Biochemist: The target is the sulfurtransferase TusA from Gammaproteobacteria: MTSQSDKQLVVEIIDATGLKCPEPVMLLRNALRQVEGGTCLKLLATDPSTVRDVPTMCRFMHHQLVSQKEADGRYEFVVSARTLSPQD

The starting antibody Fv, numbered sequentially along each chain, is: VH: QVQLVQSGAEVKKPGASVKVSCKASGYTFTDSNMNWMRQAPGQGLEWMGWILPEYGNTKYADKFQGRVTFTLDTSISTAYMELSRLRSDDTAVYYCARLQAFQPGKAYWGQGTLVTVSS VL: DVVMTQSPLSLPVTLGQPASISCRSSQSLLRSDGSNNLHWYLQKPGQSPQLLIYKASNRASGVPDRFSGSGSGTDFTLKISRVEAEDVGVYYCMQMNVYPRTFGQGTKLEIK

Structure prediction before any mutation:
């Protein structure tokens, strides 16, 4: 599987704080389509809709939601980009 | 609002090392990549790499791999760039910058640090 | 590495006249969302670079509307509809599509 699974190998943080639905999820979705499979991106958001929307997008688009946490009105999501055919 | 304040100019001899600091304010330091660029006198800009302050992981341009090291002190929201085995062609202004690959509409640069390498 | 080629490298312009700067990349900067990861900076004399245009055609905050960007794929253009004295400096295009991030050589704009 991936050498990046469960690691903090985030290569970019997407700061979507202050943005409203659908912008945070759209930014993350578009960014995930532009990186190699297994690449981890982190989304920062303040819109509570992301709590439902990010996991839903990950399930629908087959990305791996590596972690999700919430503190002090901020939501953080680490997502690994879908691997089309991870041979190994 | 967002500010990146760099350490002062340095004069070094060939073979030495230099460490430039970049203190961030106006945003949460761990929320984005910190990039480093340089610009030789009268020449263009060159990307050196980035560090992710939350995780400490780095990406270096191949040209600098093995000579440059990015480090952090998150307690004072400060990033550092160290370049070793200096040569005269390392004379340049060094910049830190908060750049975002997927939200490039805001970019914030430090004021630059002149490093002069001379015998 | 993606090579960014600007032309002209030196651009003397009469005050009030238009200016145009070309930037060509050695590979496409077009992303799957239809945007181009090509950005324009101005470095005024003695200053650090400041962002003018992002994603080929979007003006950064505070940038006057006499600046515009266009192009897609490998060919991009920055235009200034009426050059003012404060526009003097070196203009750089930059790609952030792949590593390493690369800049054009710069175009020095001067008032003649």

Structural biologist: Every structure and binding outcome here is predicted, with nothing measured.

Biochemist: Heavy T30 and L99 only graze target I13 and E12, respectively. What's the outcome of heavy T30→V with L99→K?

Structural biologist: A large predicted reduction in binding. No reliable pose emerges, so contacts cannot explain it.

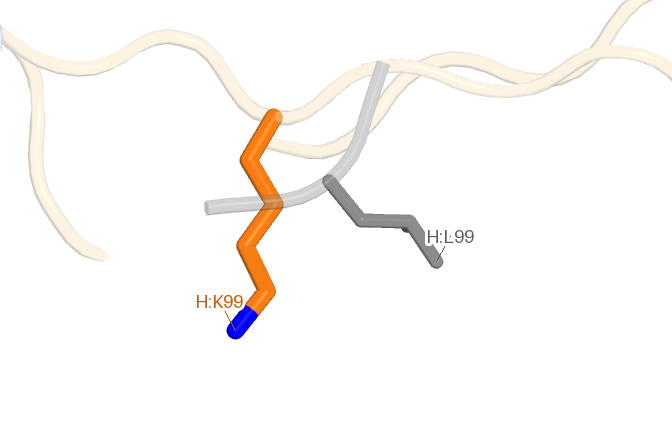
Heavy L99→K is laid onto the earlier pose, old side chain gray and new orange, with no target residue (otherwise blue) near enough to draw. Throughout, dashed lines are the polar contacts of just the one model drawn; only those that persist from model to model count as bonds in the text.

Biochemist: Heavy A101 packs against target E12 and hydrogen-bonds to it through the backbone. Does heavy A101→K with T30→K hurt binding?

Structural biologist: No, it is predicted to help, and this becomes the working design. Heavy K101 keeps the bond, while heavy K30 nears target R74. Added positive charge may suit nearby acidic target residues, though neither lysine forms a salt bridge.

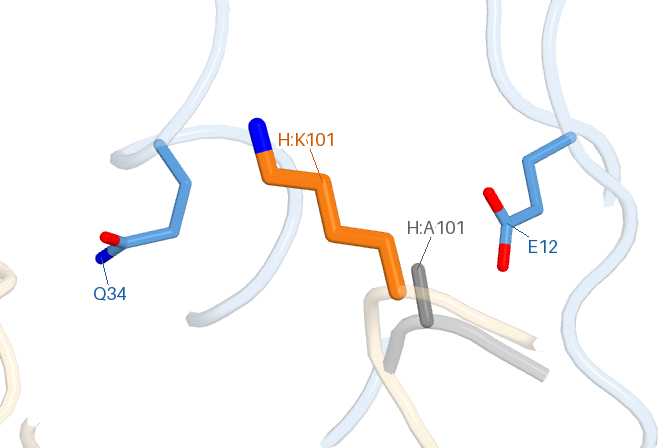
Heavy A101→K is shown with target E12 and Q34.

Biochemist: Heavy K30 sits near target R74, and heavy A107 has no stable contact. Does heavy K30→T with A107→G compromise recognition?

Structural biologist: Yes, predicted recognition suffers badly. Threonine brushes target I13, and glycine stays out of contact. Losing the charge or loosening the loop could be responsible.

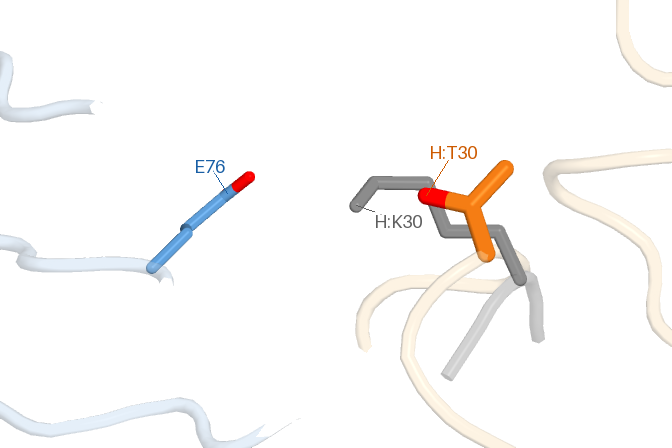
Heavy K30→T is shown with target E76.

Biochemist: Heavy N57 and Q103 hydrogen-bond to the target backbone at V10 and D15, respectively. What comes of heavy N57→D with Q103→K?

Structural biologist: A steep drop in predicted binding, with no dependable pose. Both amides can donate and accept hydrogen bonds, a versatility their charged replacements may be unable to match.

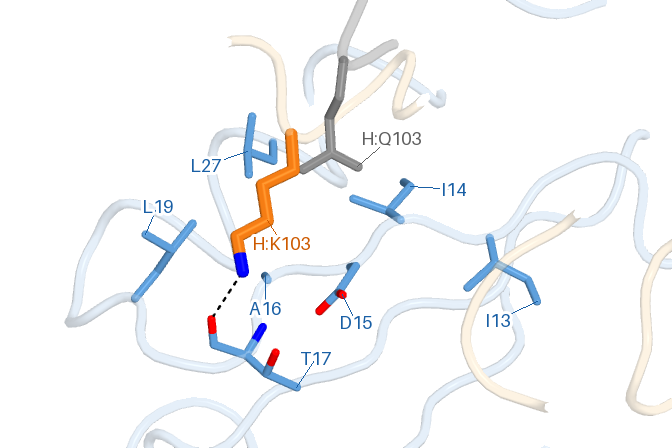
Heavy Q103→K is shown with target I14, D15 and L27.

Biochemist: Heavy W50 rests against target V11. Does heavy W50→F hurt binding when paired with heavy K30→W, near target R74?

Structural biologist: Yes, modelled binding falls sharply. The smaller phenylalanine hardly reaches target V11, and heavy W30 finds no lasting partner. Lost packing and lost charge are both plausible causes.

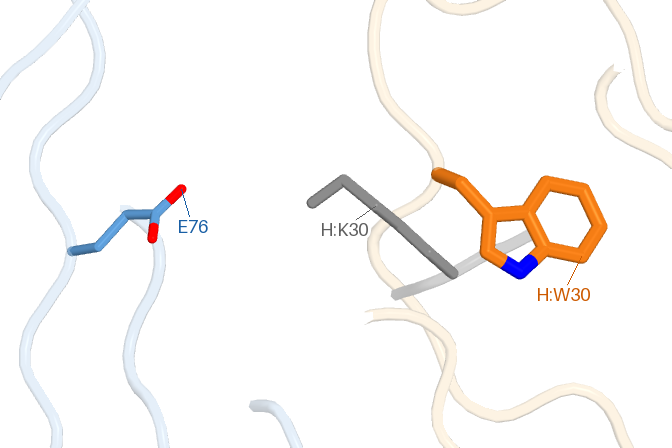
Heavy K30→W is shown with target E76.

Biochemist: Heavy K101 and Q103 bond to target E12 and D15, respectively. Does heavy K101→A with Q103→G compromise recognition?

Structural biologist: Yes, severely, in the prediction. Alanine keeps its backbone bond, but glycine loses the one to target D15 and merely skims I14 and L27. That suggests the glutamine matters, although the lysine's charge goes too.

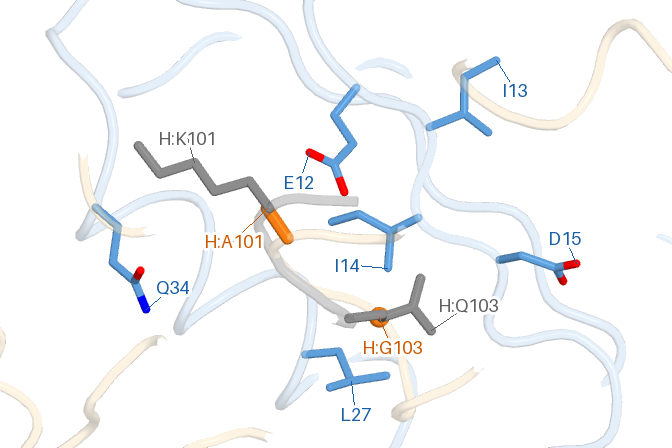
Heavy Q103→G and K101→A are shown with target E12, I14, D15 and L27.

Biochemist: Heavy Y55 packs against target V10 and K42, hydrogen-bonding to the latter, while heavy Q100 grazes target E12 and I13. What's the outcome of heavy Y55→L with Q100→G?

Structural biologist: A large computed loss. Leucine retains only target V10, and glycine brushes target E12. The tyrosine's ring and hydroxyl are probably missed, and glycine may slacken its loop.

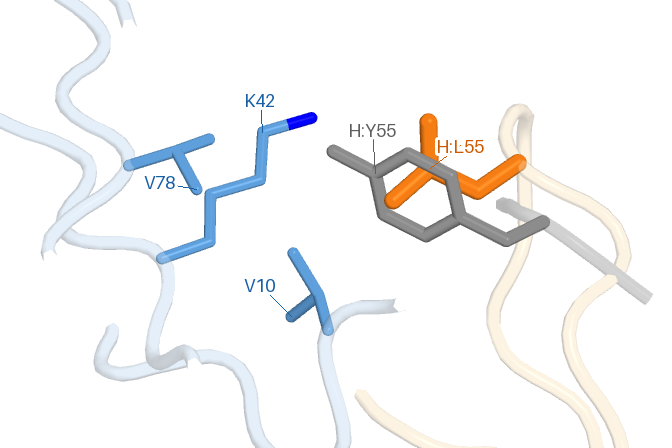
Heavy Y55→L is shown with target V10, K42 and V78.

Biochemist: Heavy L52 nestles against target V10, V11 and I13, while light D33 skims target N30 and Q34. Does heavy L52→A with light D33→H hurt binding?

Structural biologist: Yes, predicted binding weakens. Histidine packs against target N30 and R33 and bonds to the latter, but alanine scarcely reaches target V10. The lost hydrophobic packing seems to outweigh the gain.

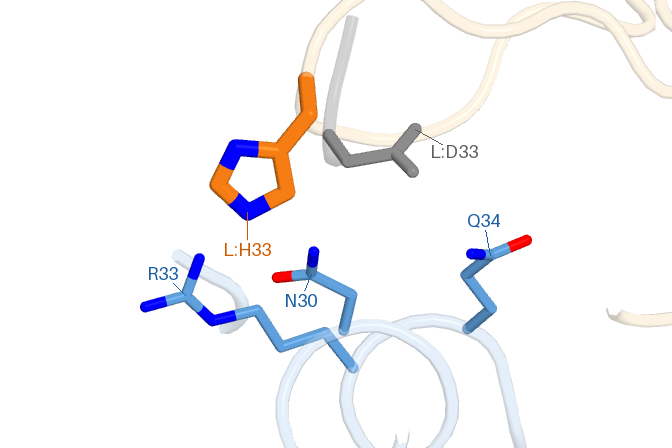
Light D33→H is shown with target N30, R33 and Q34.

Biochemist: Light R31 leans on target Q34, and light V98 has no stable contact. Does light R31→D with V98→G compromise recognition?

Structural biologist: No, predicted recognition improves, and both changes join the working design. Aspartate still meets target Q34, and glycine has no steady partner. Heavy Q100 gains packing against target E12 and a bond to target I13's backbone, while heavy F102's backbone bonds to target E12. The benefit may be indirect, through better seating of that heavy loop.

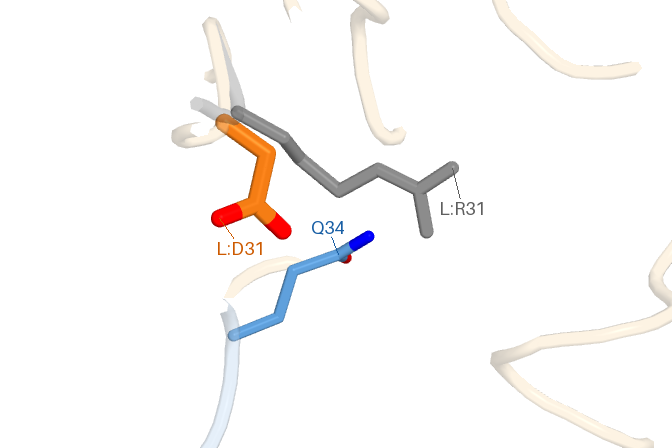
Light R31→D is shown with target Q34.

Biochemist: Heavy D31 contacts target L44, and heavy N33 bonds to target V11's backbone. What follows from heavy D31→L with N33→F?

Structural biologist: Much weaker predicted binding, without a trustworthy pose. Phenylalanine cannot make the asparagine's bond and may crowd the target strand, though the leucine could contribute.

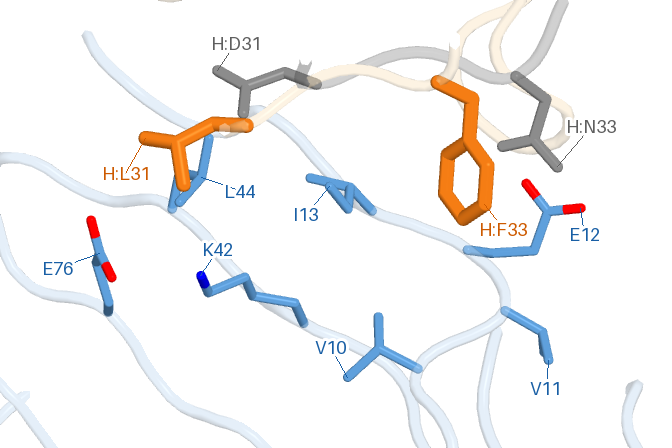
Heavy N33→F and D31→L are shown with target V11, E12, I13 and L44.

Biochemist: Heavy Q103 touches target I14 and bonds to target D15's backbone, while light S32 hydrogen-bonds with target R33. Does heavy Q103→L with light S32→E hurt binding?

Structural biologist: Yes, the predicted damage is large. Leucine meets target L27 and glutamate forms a salt bridge with target R33, but the old hydrogen bonds disappear, as does heavy Q100's. The new contacts apparently cannot replace that backbone recognition.

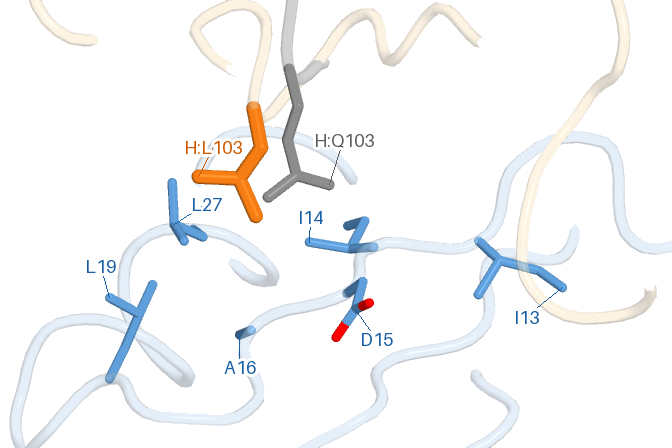
Heavy Q103→L is shown with target I14, D15 and L27.

Biochemist: Heavy F102 lies among target E12, I14, A31, Q34, V35 and L41, and light D31 touches target Q34. Does heavy F102→D with light D31→T compromise recognition?

Structural biologist: Yes, modelled recognition is far poorer. Threonine keeps its contact, but aspartate packs only against target I14 and brings negative charge beside target E12. Emptying a largely hydrophobic pocket and adding repulsion is the likely cause.

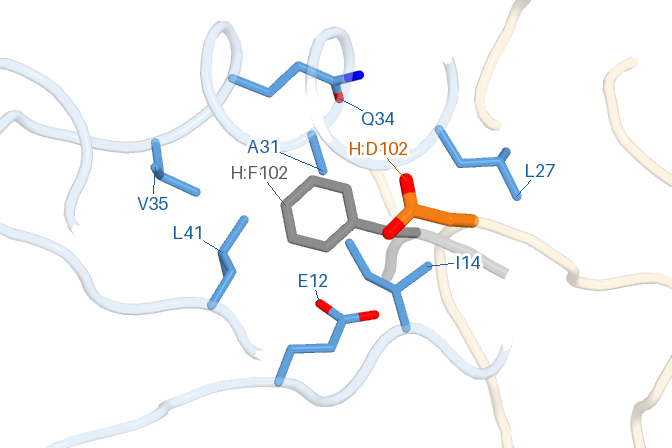
Heavy F102→D is shown with target E12, I14, A31, V35 and L41.

Biochemist: Heavy L52 covers target V10 and I13, and heavy K101's backbone bonds to target E12. What's the outcome of heavy L52→G with K101→H?

Structural biologist: A major predicted reduction, leaving no credible pose to inspect. It fits the earlier loss on shortening this leucine, though histidine may share the blame.

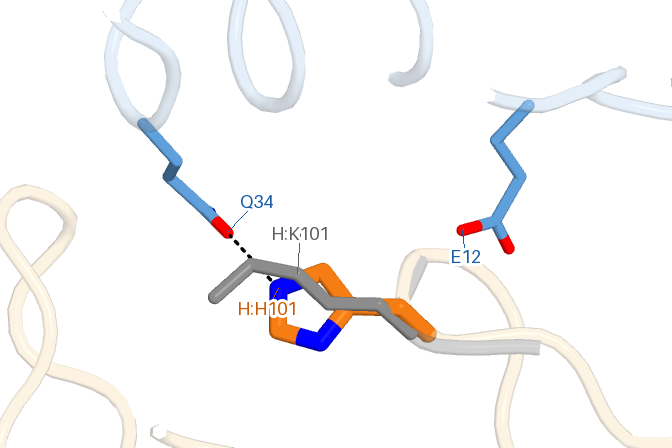
Heavy K101→H is shown with target E12 and Q34.

Biochemist: Heavy D31 rests on target L44, and light S32 bonds to target R33. Does heavy D31→R with light S32→T hurt binding?

Structural biologist: No, predicted binding is essentially unchanged. Arginine keeps the packing and forms a salt bridge with target D15, but approaches the positive target R74. Threonine loses the serine's bonds. Gains and losses may cancel.

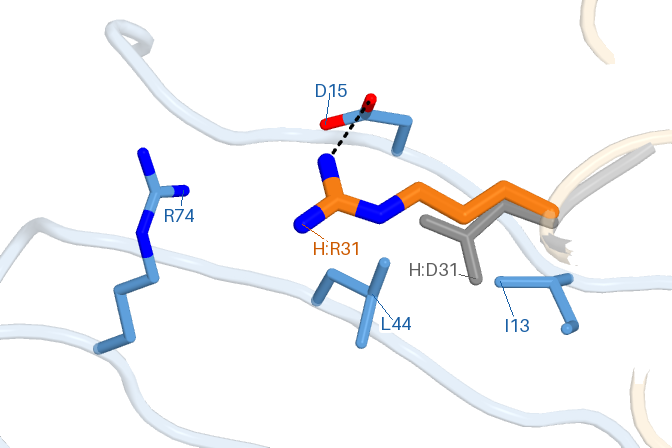
Heavy D31→R is shown with target D15, L44 and R74.

Biochemist: Heavy Y55 now touches target K7, V10 and K42, and heavy Q100 engages target E12 and I13. Does heavy Y55→W with Q100→R compromise recognition?

Structural biologist: Yes, predicted recognition declines. Both replacements preserve their packing, but the hydrogen bonds to target K42 and I13 vanish, and heavy F102 slips off target I14. Bulk alone seems insufficient.

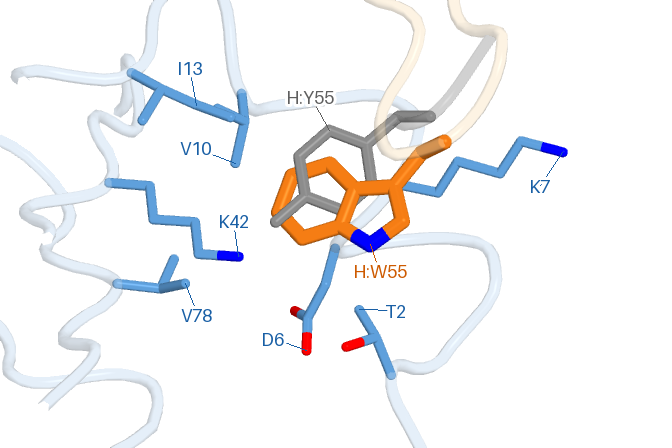
Heavy Y55→W is shown with target K7, V10 and K42.

Biochemist: With heavy Y55 holding those same partners and light S32 bonded to target R33, what comes of heavy Y55→I with light S32→Y?

Structural biologist: A large fall in computed binding. Isoleucine keeps only target V10, and the new tyrosine lies against target R33 without bonding. Like leucine, isoleucine probably lacks the reach to engage the target's lysines.

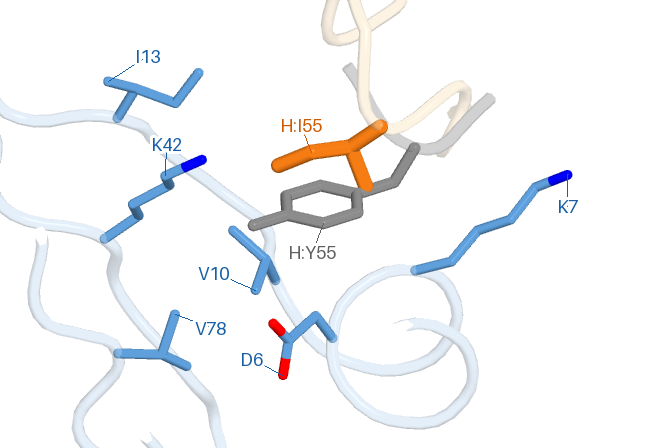
Heavy Y55→I is shown with target K7, V10 and K42.

Biochemist: Heavy N57 bonds to the target backbone at Q8 and V10, beside heavy Y55's site. Does heavy Y55→R with N57→R hurt binding?

Structural biologist: Yes, greatly, by prediction. Both arginines end up at target L9, only heavy R57 bonding there, and heavy N33 loses its bond to target V11. Long cations near target K7 and K42 may displace the loop.

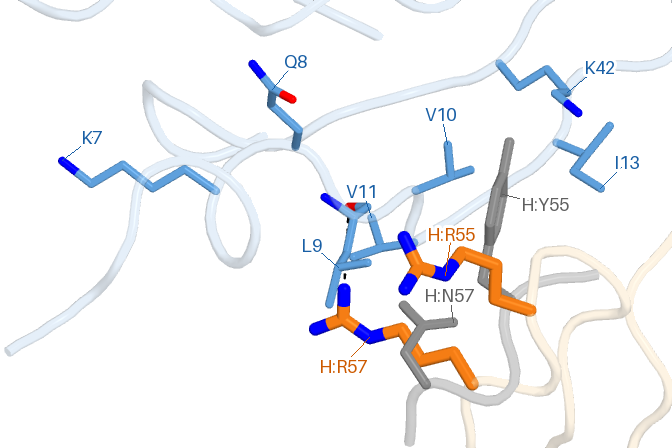
Heavy N57→R and Y55→R are shown with target K7, Q8, L9, V10 and K42.

Biochemist: Heavy D31 meets target L44, while heavy Q100 contacts target E12 and bonds to target I13. Does heavy D31→Y with Q100→N compromise recognition?

Structural biologist: No, predicted recognition is about the same, so the working design stands. Asparagine preserves both contacts, suggesting either amide serves. Tyrosine adds packing against target I13 and a bond to target E76, perhaps offset by bonds lost at heavy F102 and light S32.

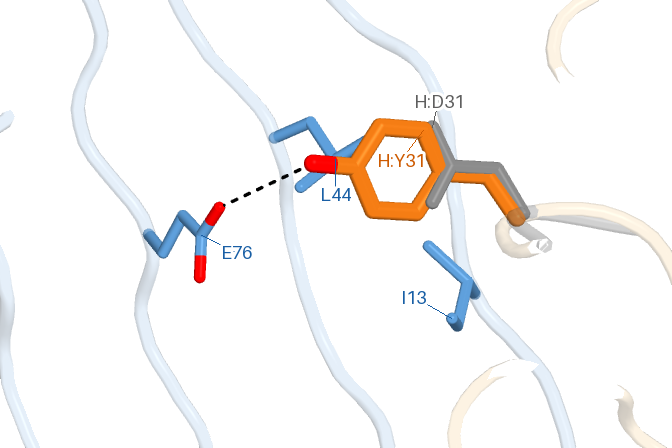
Heavy D31→Y is shown with target I13, L44 and E76.

Biochemist: Which design comes out best overall?

Structural biologist: The one carrying heavy T30→K and A101→K with light R31→D and V98→G. It has a confidently modelled interface and is predicted to bind far better than the start: VH: QVQLVQSGAEVKKPGASVKVSCKASGYTFKDSNMNWMRQAPGQGLEWMGWILPEYGNTKYADKFQGRVTFTLDTSISTAYMELSRLRSDDTAVYYCARLQKFQPGKAYWGQGTLVTVSS VL: DVVMTQSPLSLPVTLGQPASISCRSSQSLLDSDGSNNLHWYLQKPGQSPQLLIYKASNRASGVPDRFSGSGSGTDFTLKISRVEAEDVGVYYCMQMNGYPRTFGQGTKLEIK

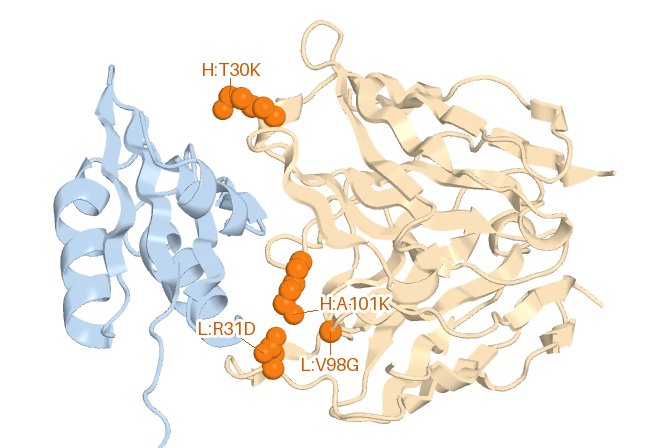
The final complex shows the target pale blue, the binder pale orange and the side chains that differ from the start as orange spheres.

Biochemist: What does this target want from a binder?

Structural biologist: The predictions favor hydrogen bonds to the target backbone from Q8 to D15, supplied by amide side chains at heavy 33, 57, 100 and 103. Around them, they favor heavy F102 in its hydrophobic pocket, bulky heavy W50 and L52 over target V10, V11 and I13, and heavy Y55, whose ring and hydroxyl engage target K42. Lysines at heavy 30 and 101 help as a pair, as do light D31 and G98, while small polar light S32 and D33 bond to the target helix. Heavy 31 appears more tolerant.

Because the changes come in pairs, individual roles remain inferences. Still, the predictions argue against shrinking the hydrophobic anchors, putting charge in the pocket, replacing heavy Y55, or trading the backbone-binding amides for charged or greasy side chains.